# Redesigning a minibinder for an ImmA/IrrE family metallo-endopeptidase

The target is an ImmA/IrrE family metallo-endopeptidase from Microbacteriaceae.

Target sequence: MLELLRLASERGVTVHACHLPGDMLGCYEPGAERIWFDLRLTPHERRSVIAHELGHHHYGHRESTPRNERLANRYAARLLIDPEEYAQAERLYSEAEAIADELRVTVKIIESYRTLCLGPESMLRSA

Starting binder: MELSEEEKEEIIEELFEEFFDQLLKTNGFEVDPKELKKLEAEFEKILKKNHPELYRFFKRKYQ

A model of the two together, with the target as the first chain:
Amino acid sequence: MLELLRLASERGVTVHACHLPGDMLGCYEPGAERIWFDLRLTPHERRSVIAHELGHHHYGHRESTPRNERLANRYAARLLIDPEEYAQAERLYSEAEAIADELRVTVKIIESYRTLCLGPESMLRSA
Amino acid sequence: MELSEEEKEEIIEELFEEFFDQLLKTNGFEVDPKELKKLEAEFEKILKKNHPELYRFFKRKYQ
Repeated sequence: MLELLRLASERGVTVHACHLPGDMLGCYEPGAERIWFDLRLTPHERRSVIAHELGHHHYGHRESTPRNERLANRYAARLLIDPEEYAQAERLYSEAEAIADELRVTVKIIESYRTLCLGPESMLRSA
Repeated sequence: MELSEEEKEEIIEELFEEFFDQLLKTNGFEVDPKELKKLEAEFEKILKKNHPELYRFFKRKYQ
């Protein structure tokens, strides 16, 4: 968490906690350079959501398209997952849920790492 | 057995997560660059009081 807050600060991005509407977990405000996360999130969810929204900032996204979501998910997975720690966790656990708990991220981040960082879709930037 | 540097880093991260979670429950607020400096200073005070060995490691590693 502290490293993510420091990274946001270095990039001039503010991070805000509030009760977001509906079941929204987080959002990024492009012109304002603001990240919001929902107060109801667990620590693993907060780390994962903040990293995802930092991805939207990194790419300068202004709208939530399927491609932009995949790029932000890959960014978050690369930011949060050390490949050696992932490999060690995968030797101990077969279930994505157990690996996510070990690496202190959500299952969504583990799935994104597997499909977007290890698989053929790792070429998203070149597309 | 003595804790490795990696184990100390993991414990410090867990302690920061607990601190941050308590902060959100009591204050419900924004984290901007100025507030981040205050938040770090408060965490360091708690770490120094409750875990002086981890505090010394934290200051050496993260300065």

All the structures and binding effects described here come from computation, not from measurement.

1. With E40M, predicted binding is about the same as for the starting design. Glu40, in the binder's second helix, rests against the target's Leu2 and forms a salt bridge with its Arg6. Methionine keeps the leucine contact but has no charge for the arginine. Meanwhile, the binder's Phe58 loses Leu2, while its Glu13 gains contact with that residue and hydrogen bonds to the target's backbone at Leu2 and Glu3. The gains and losses may cancel, and Glu40 stays.

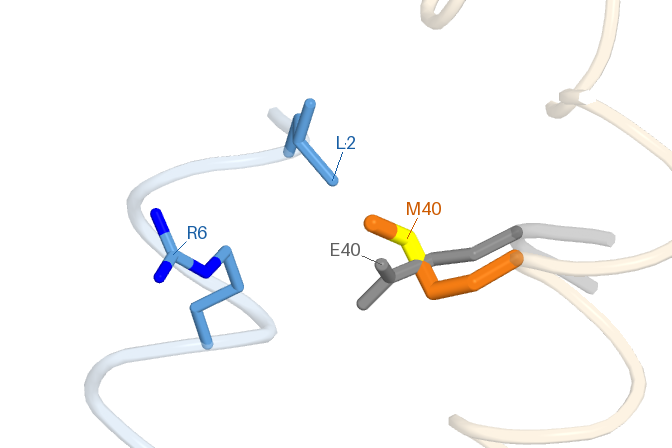
E40M beside the target's Leu2 and Arg6, with the old side chain in gray, the new one in orange and target residues in blue. Each close-up shows one of several predicted models, with close polar atoms joined by dashes; some don't hold up in repeat predictions, and the text doesn't count them.

2. E13P+L24F is neither a better nor a poorer predicted binder. In the binder's first helix, proline gives up the salt bridge that Glu13 makes with the target's Arg104. In the following loop, phenylalanine covers the same target residues as Leu24 (Phe37, Leu39 and Arg46) and also reaches Ala17. The added contact might offset the lost charge pair, or neither may matter much. Both replacements are dropped.

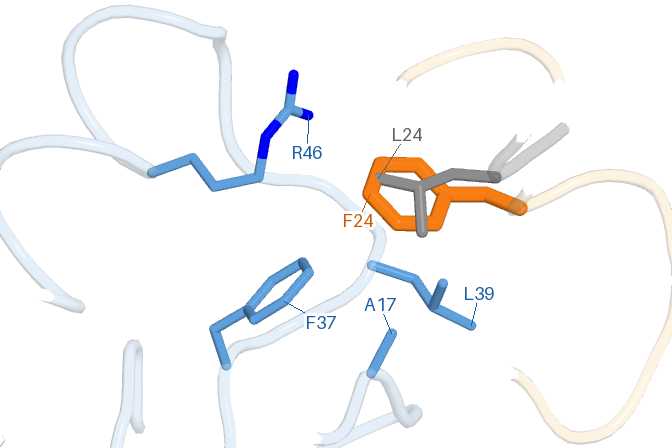
L24F with the target's Ala17, Phe37, Leu39 and Arg46.

3. F58W also leaves predicted binding about where it was. Phe58, in the binder's third helix, leans on the target's Leu2, whereas the larger tryptophan only grazes Leu2 and Arg6. A bigger ring brings no closer fit here, and the starting sequence remains the best design so far.

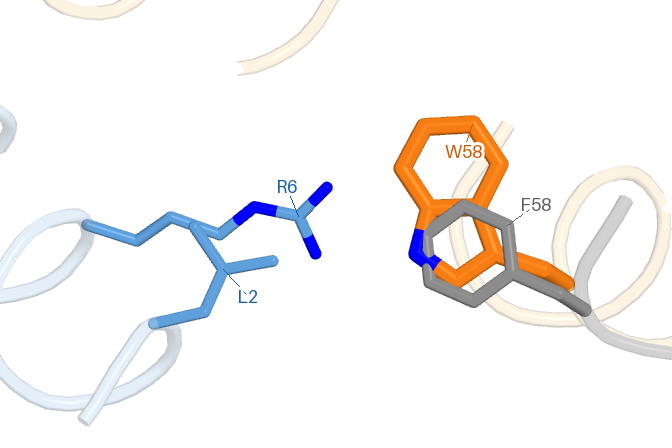
F58W near the target's Leu2 and Arg6.

4. E6K+E13A is a better predicted binder. Both positions lie in the binder's first helix. Glu6 has no lasting contact with the target, but lysine lies against the target's Glu85 and forms a salt bridge with it. Ala13 loses the salt bridge to the target's Arg104 and only brushes that residue. The binder's Glu17 also gains contact with the target's Pro43 and a backbone hydrogen bond to Arg46. Placing a positive charge by an acidic residue is a plausible source of the gain, though the two replacements cannot be separated. Both are carried forward.

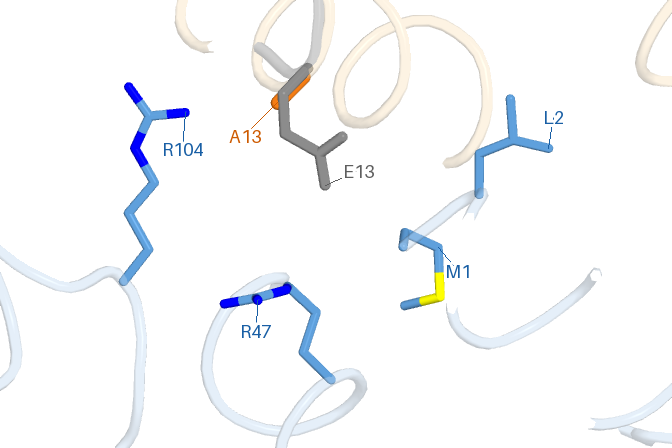
E13A with the target's Met1, Leu2, Arg47 and Arg104.

5. E10R+E30D matches the best design so far as a predicted binder. Glu10, in the first helix, touches the target's Arg104 and makes a backbone hydrogen bond to it. Arginine instead bonds to the backbone of the target's Glu102. On the binder's strand, Asp30 keeps the contact that Glu30 has with the target's His16 and adds a hydrogen bond. However, the binder's Glu14 loses its contact and salt bridge with Arg104. This looks like an even trade, and it is not kept.

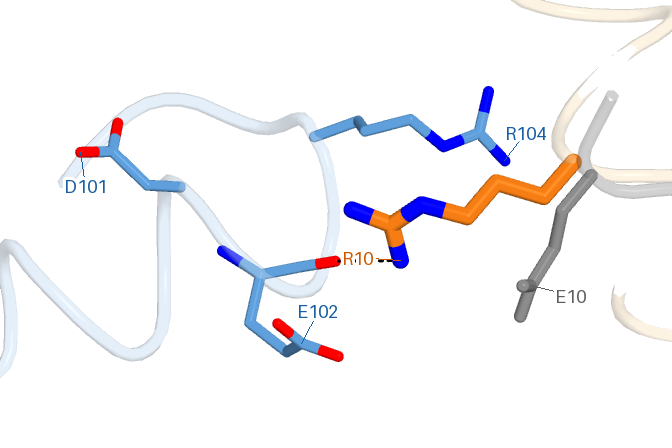
E10R with the target's Asp101, Glu102 and Arg104.

6. For K6R+E14M, the prediction shows no real change in binding. Like lysine, arginine at binder position 6 lies against the target's Glu85 and pairs with its charge, and it adds a hydrogen bond to Gln88. Further along the helix, Met14 has no persistent contact, whereas Glu14 forms a salt bridge with the target's Arg104. One polar interaction may simply stand in for another, so Lys6 and Glu14 remain.

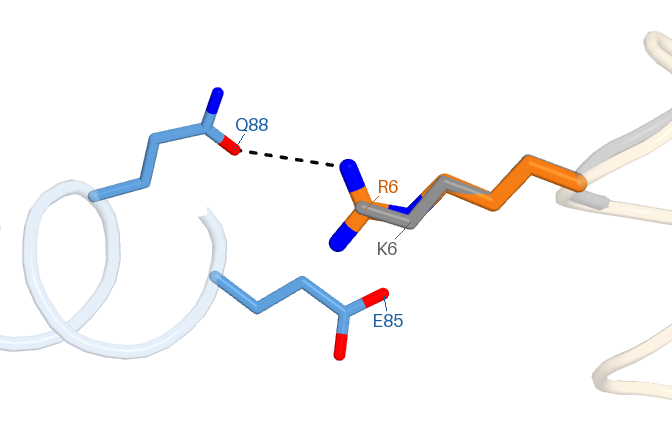
K6R with the target's Glu85 and Gln88.

7. V31I comes out as an about equally good predicted binder. Position 31 of the binder's strand hydrogen bonds to the target's Val15, backbone to backbone. Isoleucine, which is β-branched like valine and well suited to strands, keeps this pairing and extends to the target's Leu5. The added hydrophobic contact brings no clear benefit, and the replacement is not adopted here.

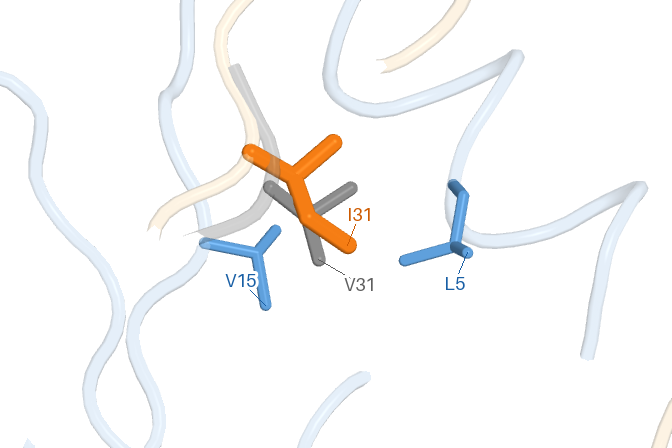
V31I with the target's Leu5 and Val15.

8. F29M makes no appreciable difference to predicted binding. Phe29 sits on the same binder strand and pairs with the backbone of the target's Ala17, as does methionine. Since that bond uses only main-chain atoms, the aromatic ring appears dispensable. The best design so far is unchanged.

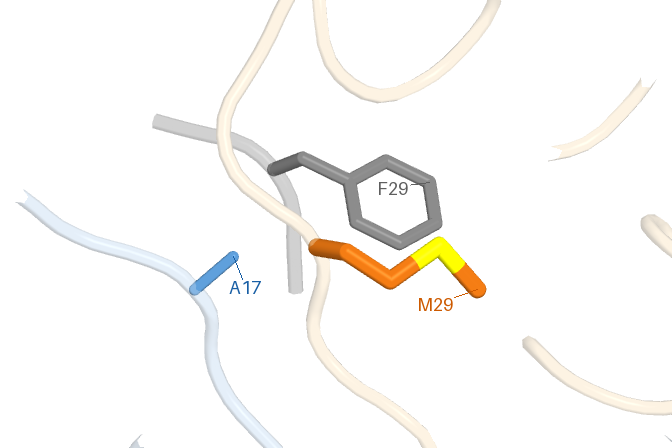
F29M beside the target's Ala17.

9. E17K is a poorer predicted binder. Glu17, in the first helix, touches the target's Pro43 and holds Arg46 through both a salt bridge and a backbone hydrogen bond. With lysine, the binder cannot be placed on the target with confidence, so there are no new contacts to describe. The likely cause is the charge reversal, which puts a positive side chain where a negative one paired with arginine. Glu17 is retained.

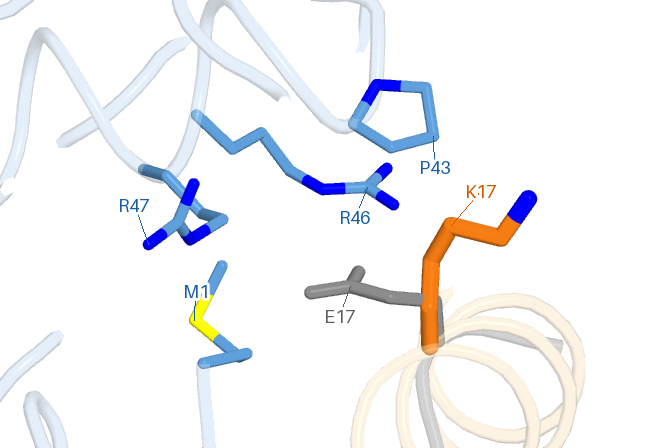
E17K with the target's Met1, Pro43, Arg46 and Arg47.

10. E30K gives a better predicted binder. On the binder's strand, lysine lies against the target's His16 just as glutamate does, and the only other difference is that the binder's Lys6 no longer sits closely against the target's Glu85. These contacts do not explain the improvement. Removing a negative charge from a very acidic binder could help, but that is a guess. Lys30 joins the best design so far.

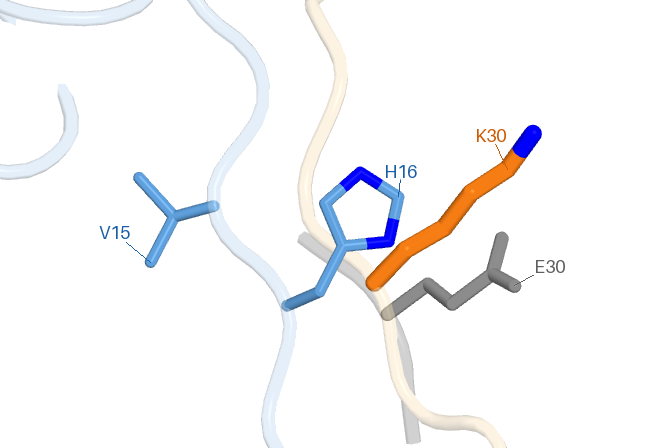
E30K with the target's Val15 and His16.

11. E10R+E17D+F29R+V31I is a better predicted binder too. Position 10 has no stable target contact before or after. Asp17 stays negative but changes partners, leaving the target's Pro43 and Arg46 for a hydrogen bond to the backbone of Met1 and a salt bridge with Arg104. On the strand, Arg29 keeps the backbone pairing with the target's Ala17 but loses the phenylalanine's close contact with it, while Ile31 keeps its pairing with Val15 and now nestles against that residue. The binder's Lys6 also gains a salt bridge with the target's Asp82, and its Asp21 reaches Pro43. No single replacement can take the credit, and all four go forward.

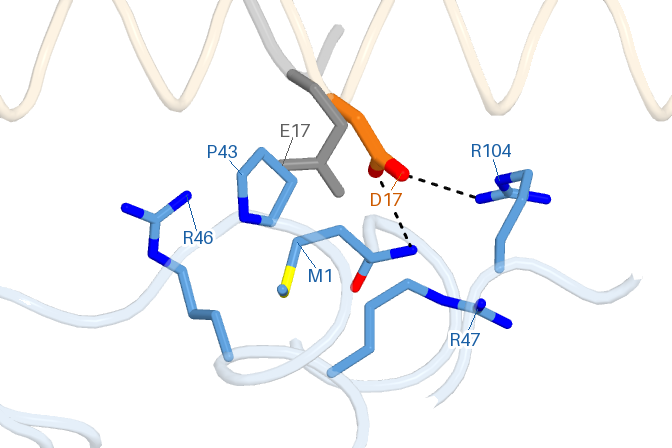
E17D with the target's Met1, Pro43, Arg46, Arg47 and Arg104.

12. Y55H makes the design a better predicted binder. Neither tyrosine nor histidine at this position in the binder's third helix has a consistent contact with the target, so the interface offers no explanation. The effect may be indirect, perhaps through the way the binder's helices sit together. His55 is carried forward.

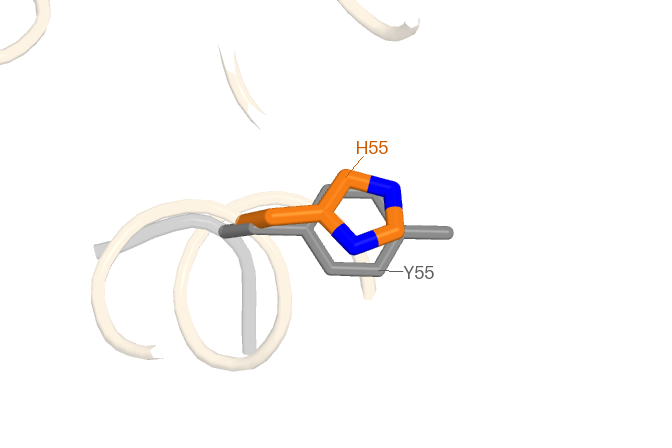
Y55H, with no target residue close enough to be drawn.

13. F16V+I31S is a far poorer predicted binder. Phe16, in the binder's first helix, covers the target's Met1, Leu2 and Leu5. Ile31 meets Leu5 and Val15 from the strand while pairing with the backbone of Val15. After the replacements, no reliable bound arrangement emerges. Valine is much smaller than phenylalanine, and serine is small and polar, so together they probably strip the cover from the hydrophobic patch around Leu5. Which loss matters more is unknown, and both are discarded.

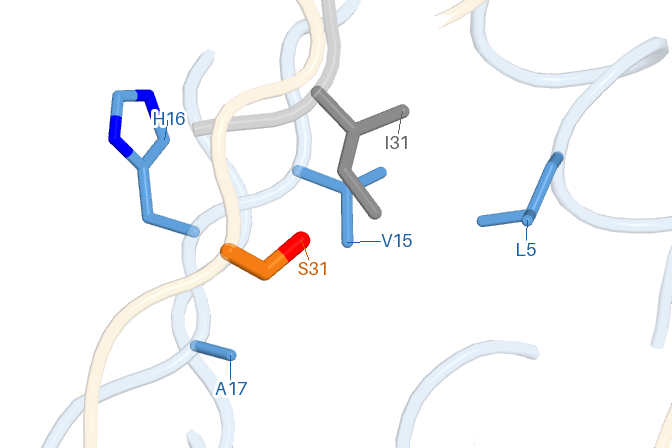
I31S, with the variant laid onto the earlier design's pose, beside the target's Leu5, Val15, His16 and Ala17.

14. With D17W+L24W, the design is a much poorer predicted binder, and its position on the target is again uncertain. Asp17 has a salt bridge with the target's Arg104 and a hydrogen bond to the backbone of Met1, while Leu24 rests on Phe37, Leu39 and Arg46. Tryptophan removes the negative charge at 17 and may crowd either site. That would agree with the result for E17K, though the replacement at 24 could also be responsible. Neither is kept.

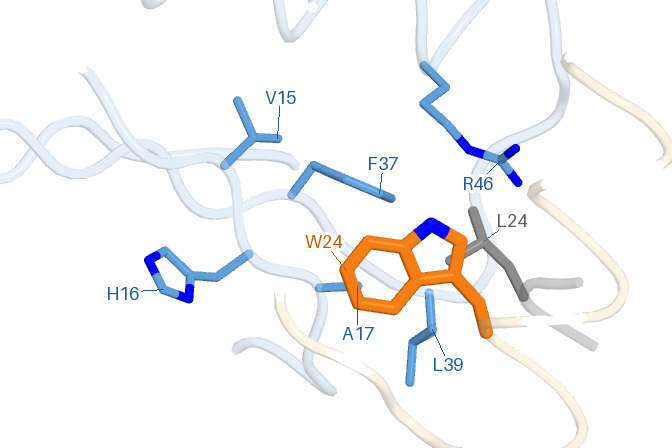
L24W with the target's Val15, His16, Ala17, Phe37, Leu39 and Arg46.

15. L24E+P33A is a better predicted binder. Glutamate in the binder's loop gives up the leucine's contacts with the target's Phe37, Leu39 and Arg46 and forms no lasting ones of its own. In the second helix, Ala33 only skims the target's Ser9, as proline does. Elsewhere, the binder's Glu14 gains contact with the target's Arg104, and its Asp17 gains Pro43 and a backbone hydrogen bond to Arg46. The binder's Phe20 loses the target's Leu5, and its Asp21 loses Pro43. The changed residues' own contacts do not account for the gain, which may come from a resettling of the first helix. Both replacements are adopted.

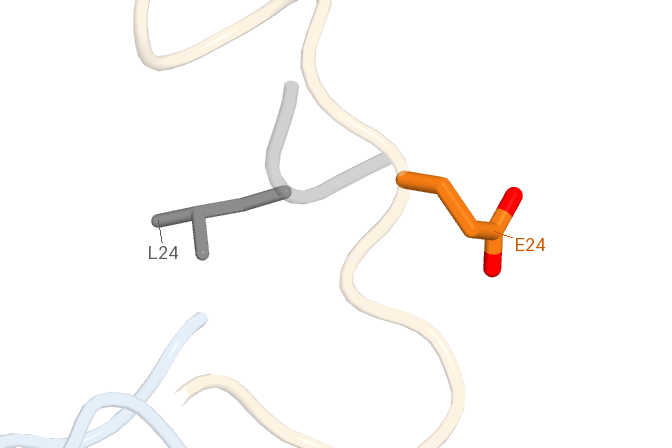
L24E, with the old binder laid onto the new pose and no target residue close enough to be drawn.

16. K6H+F16W+G28A+Y62Q is a poorer predicted binder. His6 trades the lysine's salt bridge with the target's Asp82 for contact and a hydrogen bond with Glu85. Trp16 still covers the target's Leu2 and Leu5 but loses Met1. In the loop, Ala28 meets the target's Cys18, which glycine only grazes. In the third helix, Tyr62 lies against the target's Arg6 and hydrogen bonds to both it and Glu3, whereas glutamine keeps only a faint touch on Arg6. The binder also loses Glu14's contact with the target's Arg104, Asp17's bond to Met1 and Lys25's contact with Leu39. The decline may reflect several of these losses together, and the set is rejected.

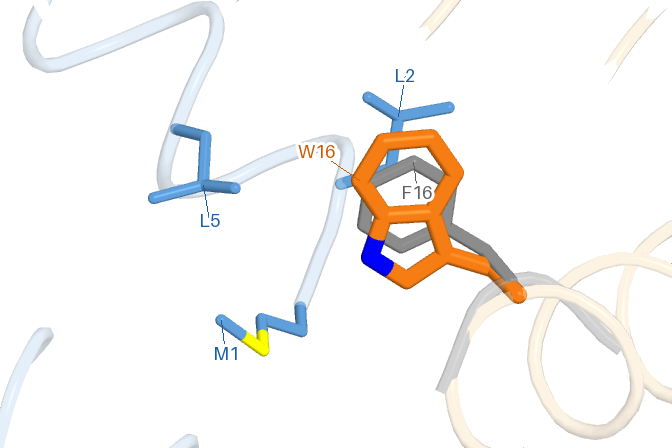
F16W with the target's Met1, Leu2 and Leu5.

The best design overall is the one from design 15, carrying E6K+E10R+E13A+E17D+L24E+F29R+E30K+V31I+P33A+Y55H. It is a far better predicted binder than the start, and its interface is modelled with confidence.

Final binder: MELSEKEKERIIAELFDEFFDQLEKTNGRKIDAKELKKLEAEFEKILKKNHPELHRFFKRKYQ

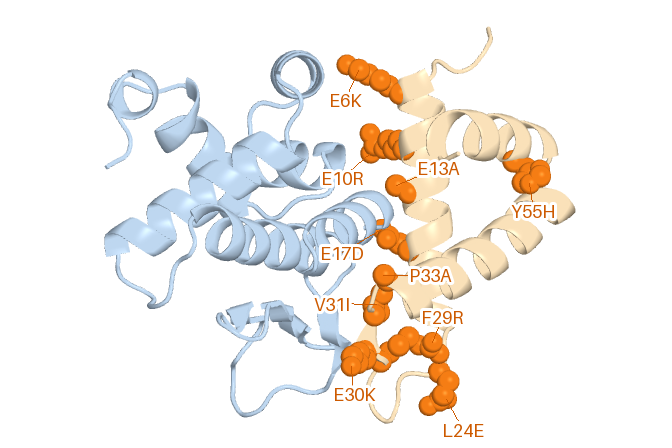
The whole final complex, with the target in pale blue, the binder in pale orange and the side chains that differ from the start as orange spheres.

The predictions favor a binder that covers the target's hydrophobic N-terminal residues. Phe16 lies over the target's Met1, Leu2 and Leu5, and Phe20 spans Met1, Phe37 and Arg46. The binder's Leu36, Glu40, Phe58 and Tyr62 gather around the target's Leu2 to Arg6, although the Glu40 salt bridge appears optional. Alongside, binder residues 29 to 31 form a strand that pairs with the backbone of the target's Ala17 and Val15. Position 29 accepts varied side chains, lysine is preferred to glutamate at 30, and valine or isoleucine suits 31.

For charge, the predictions favor an acidic residue at binder position 17, near the target's Arg46 and Arg104, with Asp21 also pairing with Arg46. Lysine or arginine at binder position 6 appears to suit the target's Asp82 and Glu85. Position 24 need not be hydrophobic, and histidine is favored at 55 for reasons the contacts do not reveal.

The clearest thing to avoid is a positive charge at 17. The predictions also go strongly against shrinking 16 and 31 together, or placing tryptophan at both 17 and 24, and none of the designs with a larger aromatic ring at the interface improves predicted binding.